The target is the group 4 capsule polysaccharide lipoprotein GfcB/YjbF from Sinimarinibacterium flocculans.

Target sequence: MATLEDLPYASMFLRVGDRFQALLLLGHVASDGTQTWYGVDGLALQLRDQRVIYSRGLPVDLFESHAAGSRVETPVDCGGDQSVAVPERLHYSRLREQQRFFTEVRESVVCTREAIVTPGYSGMALRIDERVALLPDPRRQTRTRWLAEETGQLLRLEYGEHPWYPQIALYLIKPVAPR

Starting binder: NDPGEIELQRVLLILSDKGKPVTVEFSIYKKNGKTKVKIKAKDSNGDPVTISKKTISIVELYIPIIKFFLN

Predicted complex (target, then binder):
């Protein structure tokens, strides 16, 4: 009987809103940690630091995402029961088809611990809920990610509704195989 | 696609079958209200190839997982 450990690729399931879905397979990890995930028909998505930074083949594509200025994004600390919201400029981003540019600002973050069950993981996860401004648009987008407590592996990511920015969700199926 | 089939998901995998690379494509689709699966495999030259039962079982591991997300 085959098990998830027998799969040759790390795998995630992608949804964008209610009408787009695809299986993604990890194809490449660059030296800076950027992961490139592939689907069929030229579908591609890049992750860096637990963020979607590029896509091709989605209903609304992100062309580029760059850290604002020269700053590295500050890691979220989930050591206590509370996270203090401090506005932090994250990235400049660009939507390809709409020619829209955003300054992404994390206005608040809440980190909690909870149990999670996915096809490839069962155990404790850190749940990180963010409220993100996509300036100059006046509306905010919620973003949630779940990380495996022991390894920091991204298990699940969900972007909330926004009129312009895609409502991306990612669900881990098979993690990167151990050595 | 045949008339009356609605493709729900298509997946392409590069797998090893008997030590040789094969490209395996499978699709999950609906026909007459029922969910079905097609599996096709090609060798490195792009020619159709019959793959081993072991390699098919890897594809079949994905099927229920994808069906879960397609609901």
């Amino acid at each position: 009987m085959a098990t998830l450990e027998d799969l040759p690729y790390a795998s995630m399931f992608l949804r964008v809103g209610d009408r787009f879905q695809a299986l993604l397979l990890l194809g490449h990890v660059a030296s800076d940690g950027t992961q490139t995930w592939y689907g069929v028909d030229g579908l591609a998505l890049q992750l860096r630091d637990q963020r979607v930074i590029y896509s091709r083949g989605l209903p609304v594509d992100l062309f580029e995402s760059h850290a604002a200025g020269s700053r590295v994004e500050t890691p979220v600390d989930c050591g206590g029961d509370q996270s203090v919201a401090v506005p932090e400029r994250l990235h400049y981003s660009r939507l390809r088809e709409q020619q829209r540019f955003f300054t992404e600002v994390r206005e608040s973050v809440v980190c909690t611990r909870e149990a999670i069950v996915t096809p490839g993981y069962s155990g404790m996860a850190l749940r990180i809920d963010e409220r993100v401004a996509l300036l100059p648009d006046p509306r905010r987008q919620t973003r949630t990610r779940w990380l495996a407590e022991e390894t920091g592996q991204l298990l699940r990511l969900e972007y909330g509704e926004h009129p312009w920015y895609p409502q991306i969700a990612l669900y881990l199926i098979k993690p990167v195989a151990p050595r | 696609n045949d008339p009356g089939e609605i493709e729900l998901q298509r997946v392409l995998l590069i797998l090893s079958d008997k030590g040789k690379p094969v490209t395996v494509e499978f699709s999950i689709y609906k026909k007459n209200g029922k969910t079905k699966v097609k599996i096709k495999a090609k060798d490195s030259n792009g020619d159709p190839v019959t793959i081993s039962k072991k390699t098919i079982s890897i594809v079949e591991l994905y099927i229920p997982i994808i069906k879960f997300f397609l609901n």

Every structure and outcome below comes from computational prediction, and none has been measured.

## Step 1: R10→K and Y62→E

Binder R10, on a strand, lies against target V40 and forms a salt bridge with D41. Helix residue Y62 contacts target L7 and L23 and hydrogen-bonds to S11. Do R10→K and Y62→E cost any predicted binding?

Yes, a great deal, so the starting design remains the incumbent. The variant has no reliable pose. Glutamate probably suits the leucines poorly, and lysine may not reproduce arginine's geometry, but their effects cannot be separated.

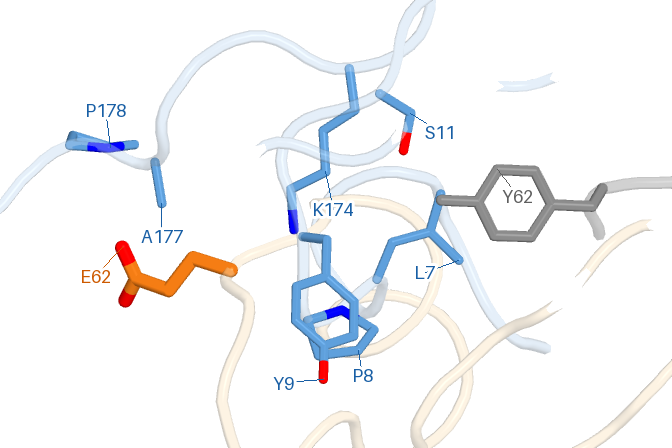
Y62→E near target L7, P8, Y9 and S11, with the variant overlaid on the earlier pose (old side chain gray, new one orange, target residues blue). Throughout, dashed lines are the polar contacts of just the one model drawn; only those that persist from model to model count as bonds in the text.

## Step 2: R10→S

This mutation changes only binder R10, the partner of target V40 and D41. Does the R10→S variant lose predicted affinity?

Yes, it falls sharply, and the incumbent stays. No dependable placement emerges. Short, uncharged serine presumably can neither cover V40 nor pair with D41.

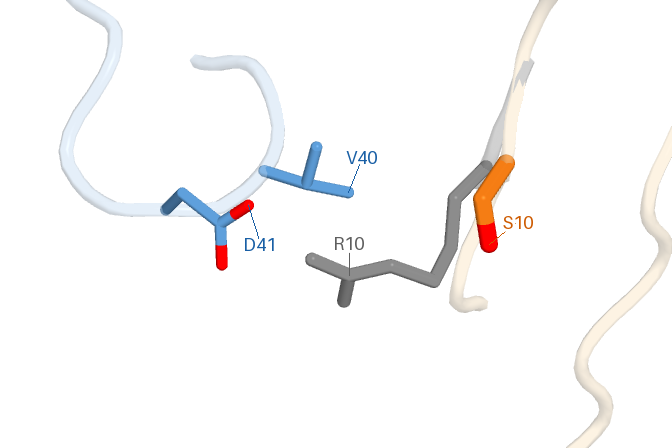
R10→S with target V40 and D41.

## Step 3: Q9→V

Binder Q9, on the strand, hydrogen-bonds to the backbone of target Q21 and touches A22. Does the Q9→V variant gain or lose predicted affinity?

It gains affinity and becomes the incumbent. Valine gives up the hydrogen bond but keeps A22, while binder I66 and L70 now reach target F13. A compact, strand-favoring residue may let the nearby helix settle more closely.

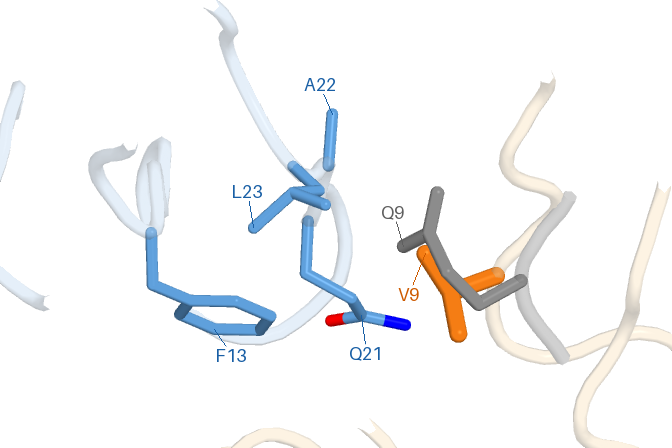
Q9→V with target F13, Q21, A22 and L23.

## Step 4: R10→M

Binder R10 spans target V40 and D41. Does R10→M make the modelled association less stable?

Yes, much less, with no convincing pose, so the incumbent stands. Methionine offers length and nonpolar surface but no charge. Together with the serine result, this suggests that the salt bridge to D41 is important.

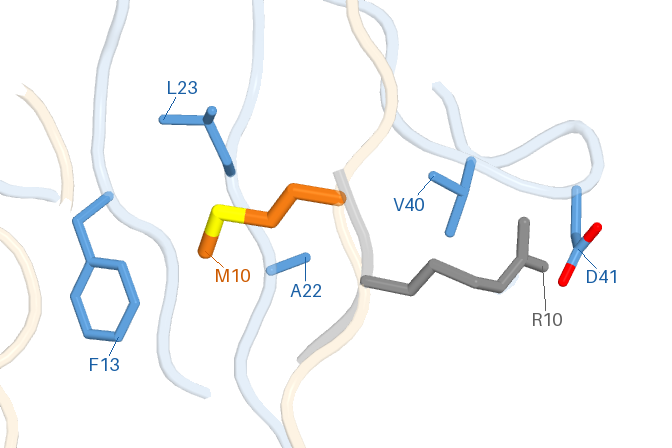
R10→M with target F13, A22, L23, V40 and D41.

## Step 5: L15→D

Binder L15, farther along the strand, rests on target P8. Is the L15→D variant predicted to be a stronger binder?

No, it is predicted to be weaker and is dropped. Aspartate makes no lasting contact. The binder's helix picks up target L4, D6 and P119, but I66 leaves target F13 and L70 leaves Q21. A carboxylate is probably a poor partner for proline's nonpolar ring.

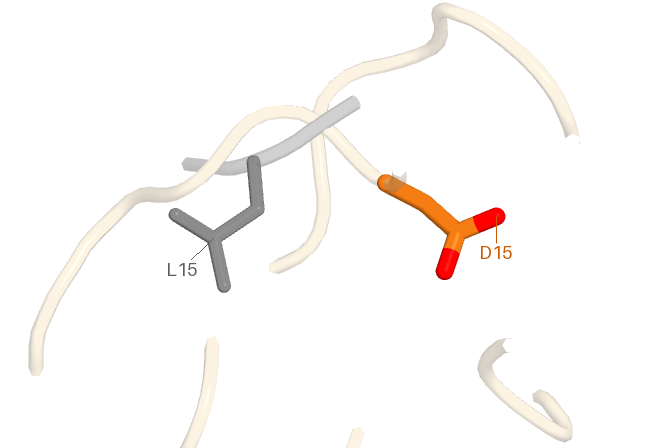
L15→D, with the old binder overlaid on the new pose and no target residue near enough to draw.

## Step 6: L12→Q

The binder's strand residue L12 only grazes target L25 and V40. Is L12→Q neutral for predicted binding?

No, it is beneficial, and the variant becomes the incumbent. Glutamine settles against V40, perhaps because its methylene groups can meet the valine while its amide stays in water.

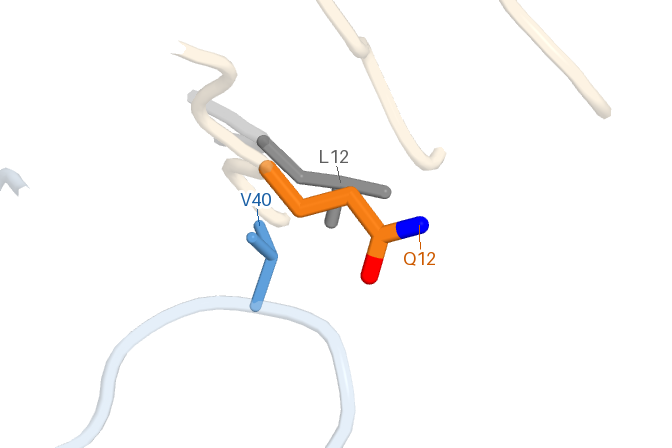
L12→Q with target V40.

## Step 7: F69→R

Binder F69, near the helix end, nestles among target F13, P119, Y171 and I173, and its backbone hydrogen-bonds to R15. Does F69→R cost any computed binding?

Yes, the loss is large and the incumbent stays. The variant cannot be placed with confidence. Arginine likely fits this hydrophobic patch badly, and its charge may also be repelled by target R15.

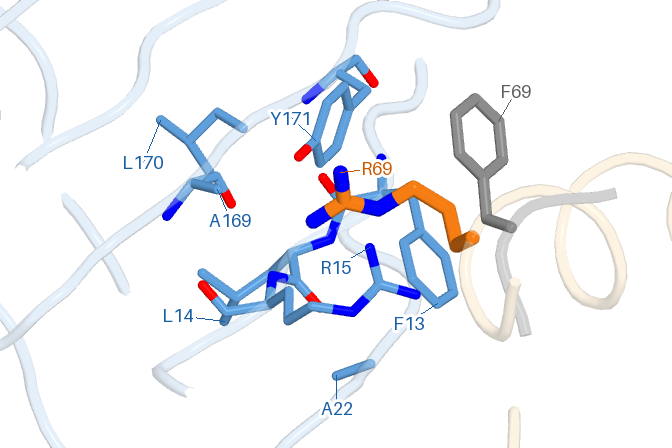
F69→R overlaid on the earlier pose, near target F13, R15, A22 and Y171.

## Step 8: L15→V and N71→R

Binder L15 lies on target P8, while the terminal N71 brushes target R15 and Q21. Does the variant with L15→V and N71→R lose predicted affinity?

No, it gains and takes over as the incumbent. Valine keeps the P8 contact. Arginine forms a salt bridge with target D18 and lies against R15, despite their like charges. Binder V9 shifts from target A22 to Q21, while L13 loses target L25 and L70 loses F13. The salt bridge or valine's strand preference could help, but neither mutation is tested alone.

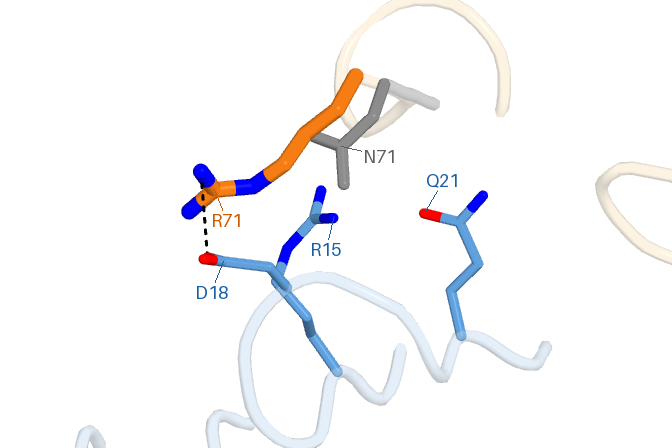
N71→R with target R15, D18 and Q21.

## Step 9: I14→E

The binder's strand residue I14 hydrogen-bonds through its backbone to target Y9. Does the I14→E variant gain or lose modelled affinity?

It loses affinity, so the incumbent remains. The backbone bond survives, binder L13 regains target L25, and binder V9 leaves Q21. These contacts do not clearly explain the loss, though glutamate may support the strand less well than isoleucine.

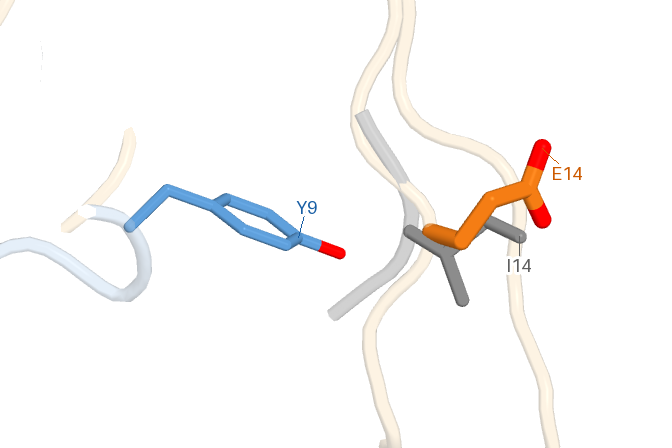
I14→E with target Y9.

## Step 10: L13→K

Binder L13, also on the strand, sits against target Y9. Does L13→K destabilize the predicted association?

Yes, severely, and the variant is discarded. It has no trustworthy pose. Lysine probably brings a charge to a spot where nonpolar contact with the tyrosine ring is preferred.

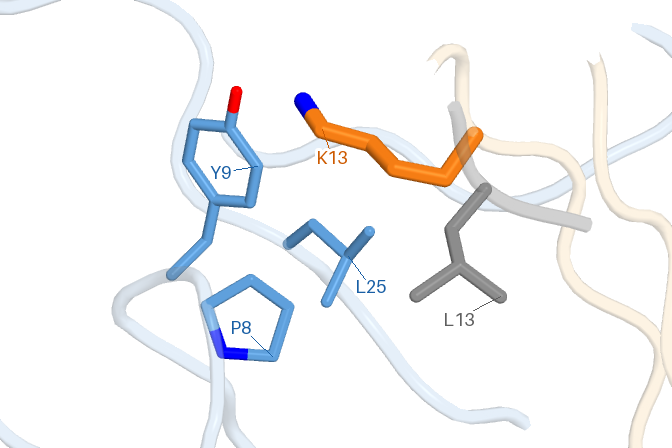
L13→K with target P8, Y9 and L25.

## Step 11: P64→K

Binder P64 lies in the helix and has no persistent contact with the target. Is the P64→K variant expected to bind more strongly?

Yes, it is predicted to be stronger and becomes the incumbent. Lysine makes no lasting contact either, but binder L61 gains target L4. Proline cannot donate a helical backbone hydrogen bond, so replacing it may regularize the helix and better position its neighbors.

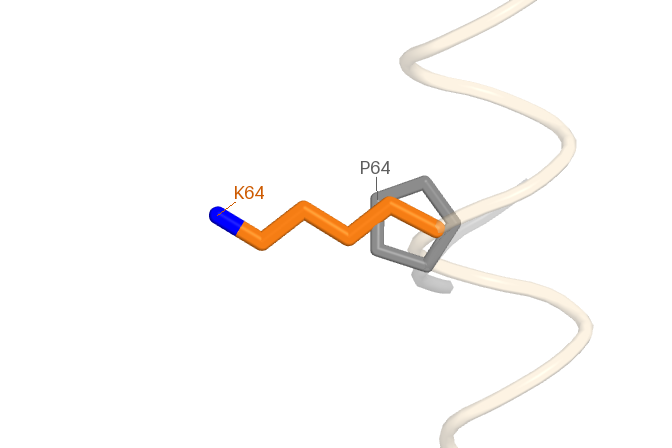
P64→K, with no target residue near enough to draw.

## Step 12: Y62→A and F69→Y

Binder Y62 engages target L7, S11 and L23. Binder F69 contacts target F13, P119, Y171 and I173, with a backbone bond to R15. Are Y62→A and F69→Y together neutral for predicted binding?

No, they are highly detrimental, and the incumbent stands. Tyrosine retains F69's contacts, whereas alanine only skims L7. Binder L61 also loses target L4, although other residues gain target L7, A22 and L25. The lost ring at 62 is the likelier cause, but the pairing leaves that unproven.

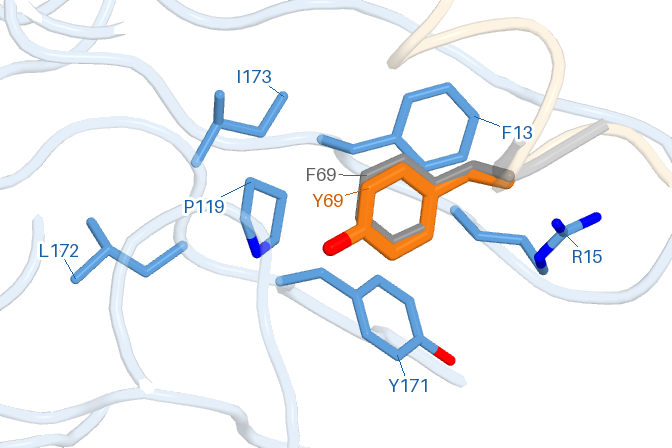
F69→Y with target F13, R15, P119, Y171 and I173.

## Step 13: F69→V

Here only binder F69 changes, in its patch of target F13, P119, Y171 and I173. Does F69→V carry a cost in predicted binding?

Yes, some is lost, so the incumbent stays. Valine keeps F13 and Y171 but loses P119, I173 and the backbone bond to R15. Binder F68 moves onto target T118 and P119, and V9 onto A22, while I66 leaves L23. Valine does less harm than arginine, probably because it is nonpolar, yet seems too small for the site.

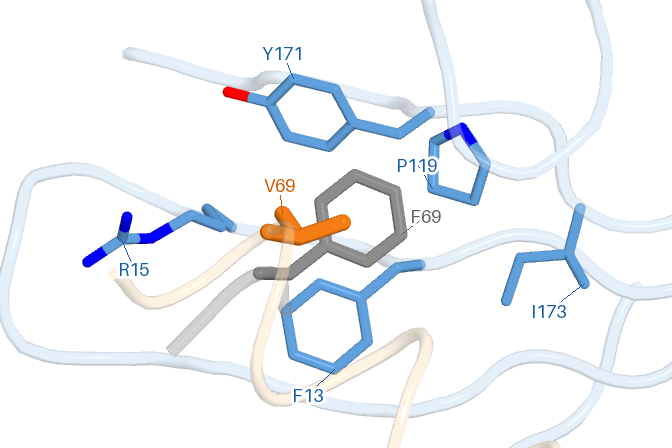
F69→V with target F13, R15, P119, Y171 and I173.

## Step 14: V9→K and L70→A

Binder V9 lightly touches target F13, Q21, A22 and L23, and helix residue L70 leans on Q21. Does the variant with V9→K and L70→A lose computed affinity?

Yes, and it is set aside. Lysine just grazes target V40, and alanine meets F13. Binder E5, E7 and L8 engage target Q21, but I66 loses L23, and F69 loses P119 and its bond to R15. The helix end appears less well seated, and either mutation could be responsible.

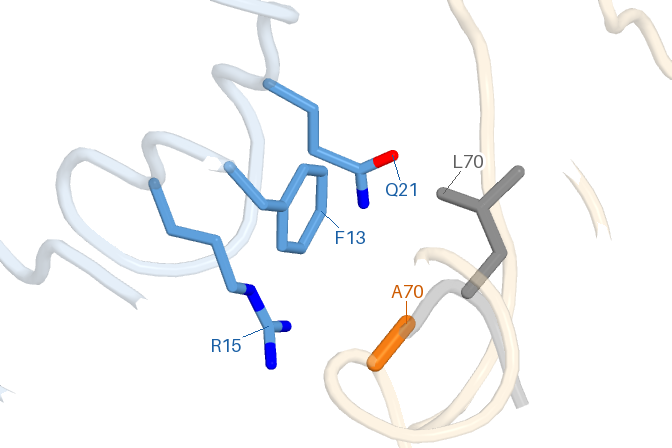
L70→A with target F13, R15 and Q21.

## Step 15: I66→H

The binder's helix residue I66 rests against target L23. Does the I66→H variant gain or lose predicted affinity?

It loses heavily, leaving the incumbent in place. Histidine touches both target L23 and F13, binder L13 gains target L25, and F68 gains P119. The added contacts do not explain the drop, but burying a polar ring among hydrophobic residues may be costly.

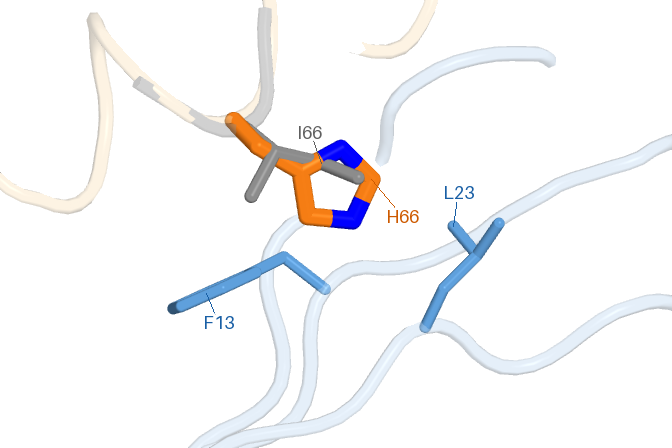
I66→H with target F13 and L23.

## Step 16: L8→P and Y62→L

The binder's strand residue L8 hardly reaches target Q21, while Y62 covers target L7 and L23 and hydrogen-bonds to S11. Do L8→P and Y62→L make the modelled association less stable?

Yes, far less, and the incumbent is kept. Proline still only brushes Q21, and leucine retains L7 and L23 without the S11 bond. Binder I6 and E7 pick up target R19, and I6 replaces L70 on Q21. The missing hydrogen bond, a strand distorted by proline, or both could account for the loss.

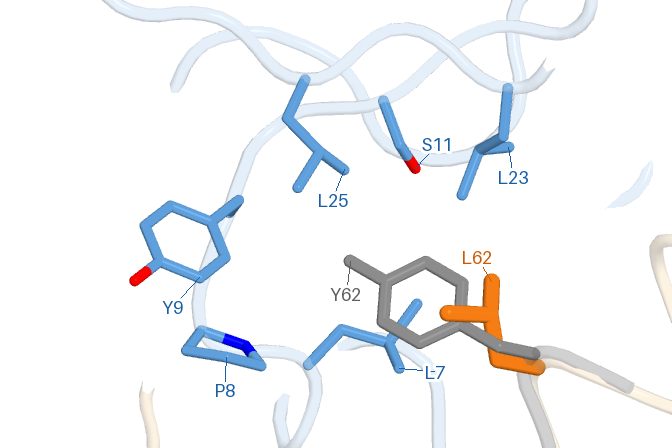
Y62→L with target L7, P8, Y9, S11, L23 and L25.

## What this target wants

The best design comes from step 11. It carries Q9→V, L12→Q, L15→V, P64→K and N71→R, has a confidently modelled interface, and is predicted to bind far better than the start.

Final binder: NDPGEIELVRVQLIVSDKGKPVTVEFSIYKKNGKTKVKIKAKDSNGDPVTISKKTISIVELYIKIIKFFLR

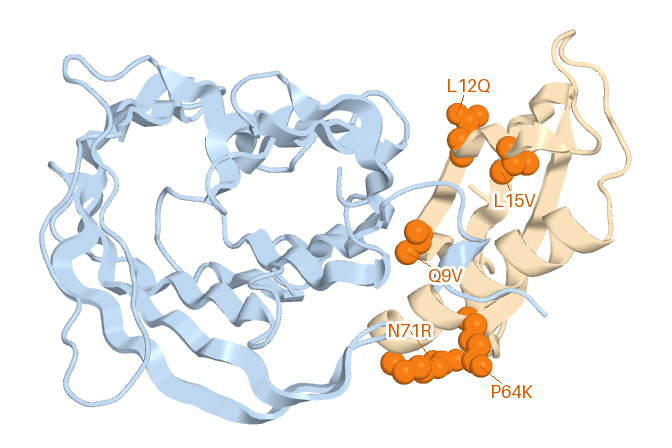
The final complex, with the target pale blue, the binder pale orange and the side chains changed from the start as orange spheres.

On the binder's strand, the predictions favor arginine at 10 to pair with target D41, valine at 11 against L23, glutamine at 12 against V40, and isoleucine at 14, whose backbone bonds to Y9. Valine does well at 9, and at 15 when combined with R71, though none of these is a firm contact in the final model.

On the helix, they favor a mostly hydrophobic face. Binder L61 covers target A2, T3, L4 and L7, I65 meets P119 and I173, I66 meets L23, and L70 meets Q21. Phenylalanine at 69 fills the patch around target F13 and Y171. Tyrosine at 62 offers both a ring for target L7 and L23 and a hydroxyl for S11, and every variant lacking it fares far worse, though each has a second mutation.

The predictions argue against removing the charge at binder position 10, adding charge at 13, 14, 15 or 69, putting histidine at 66, or shrinking 69. They also favor lysine over proline at 64, a helix position that matters without steadily touching the target.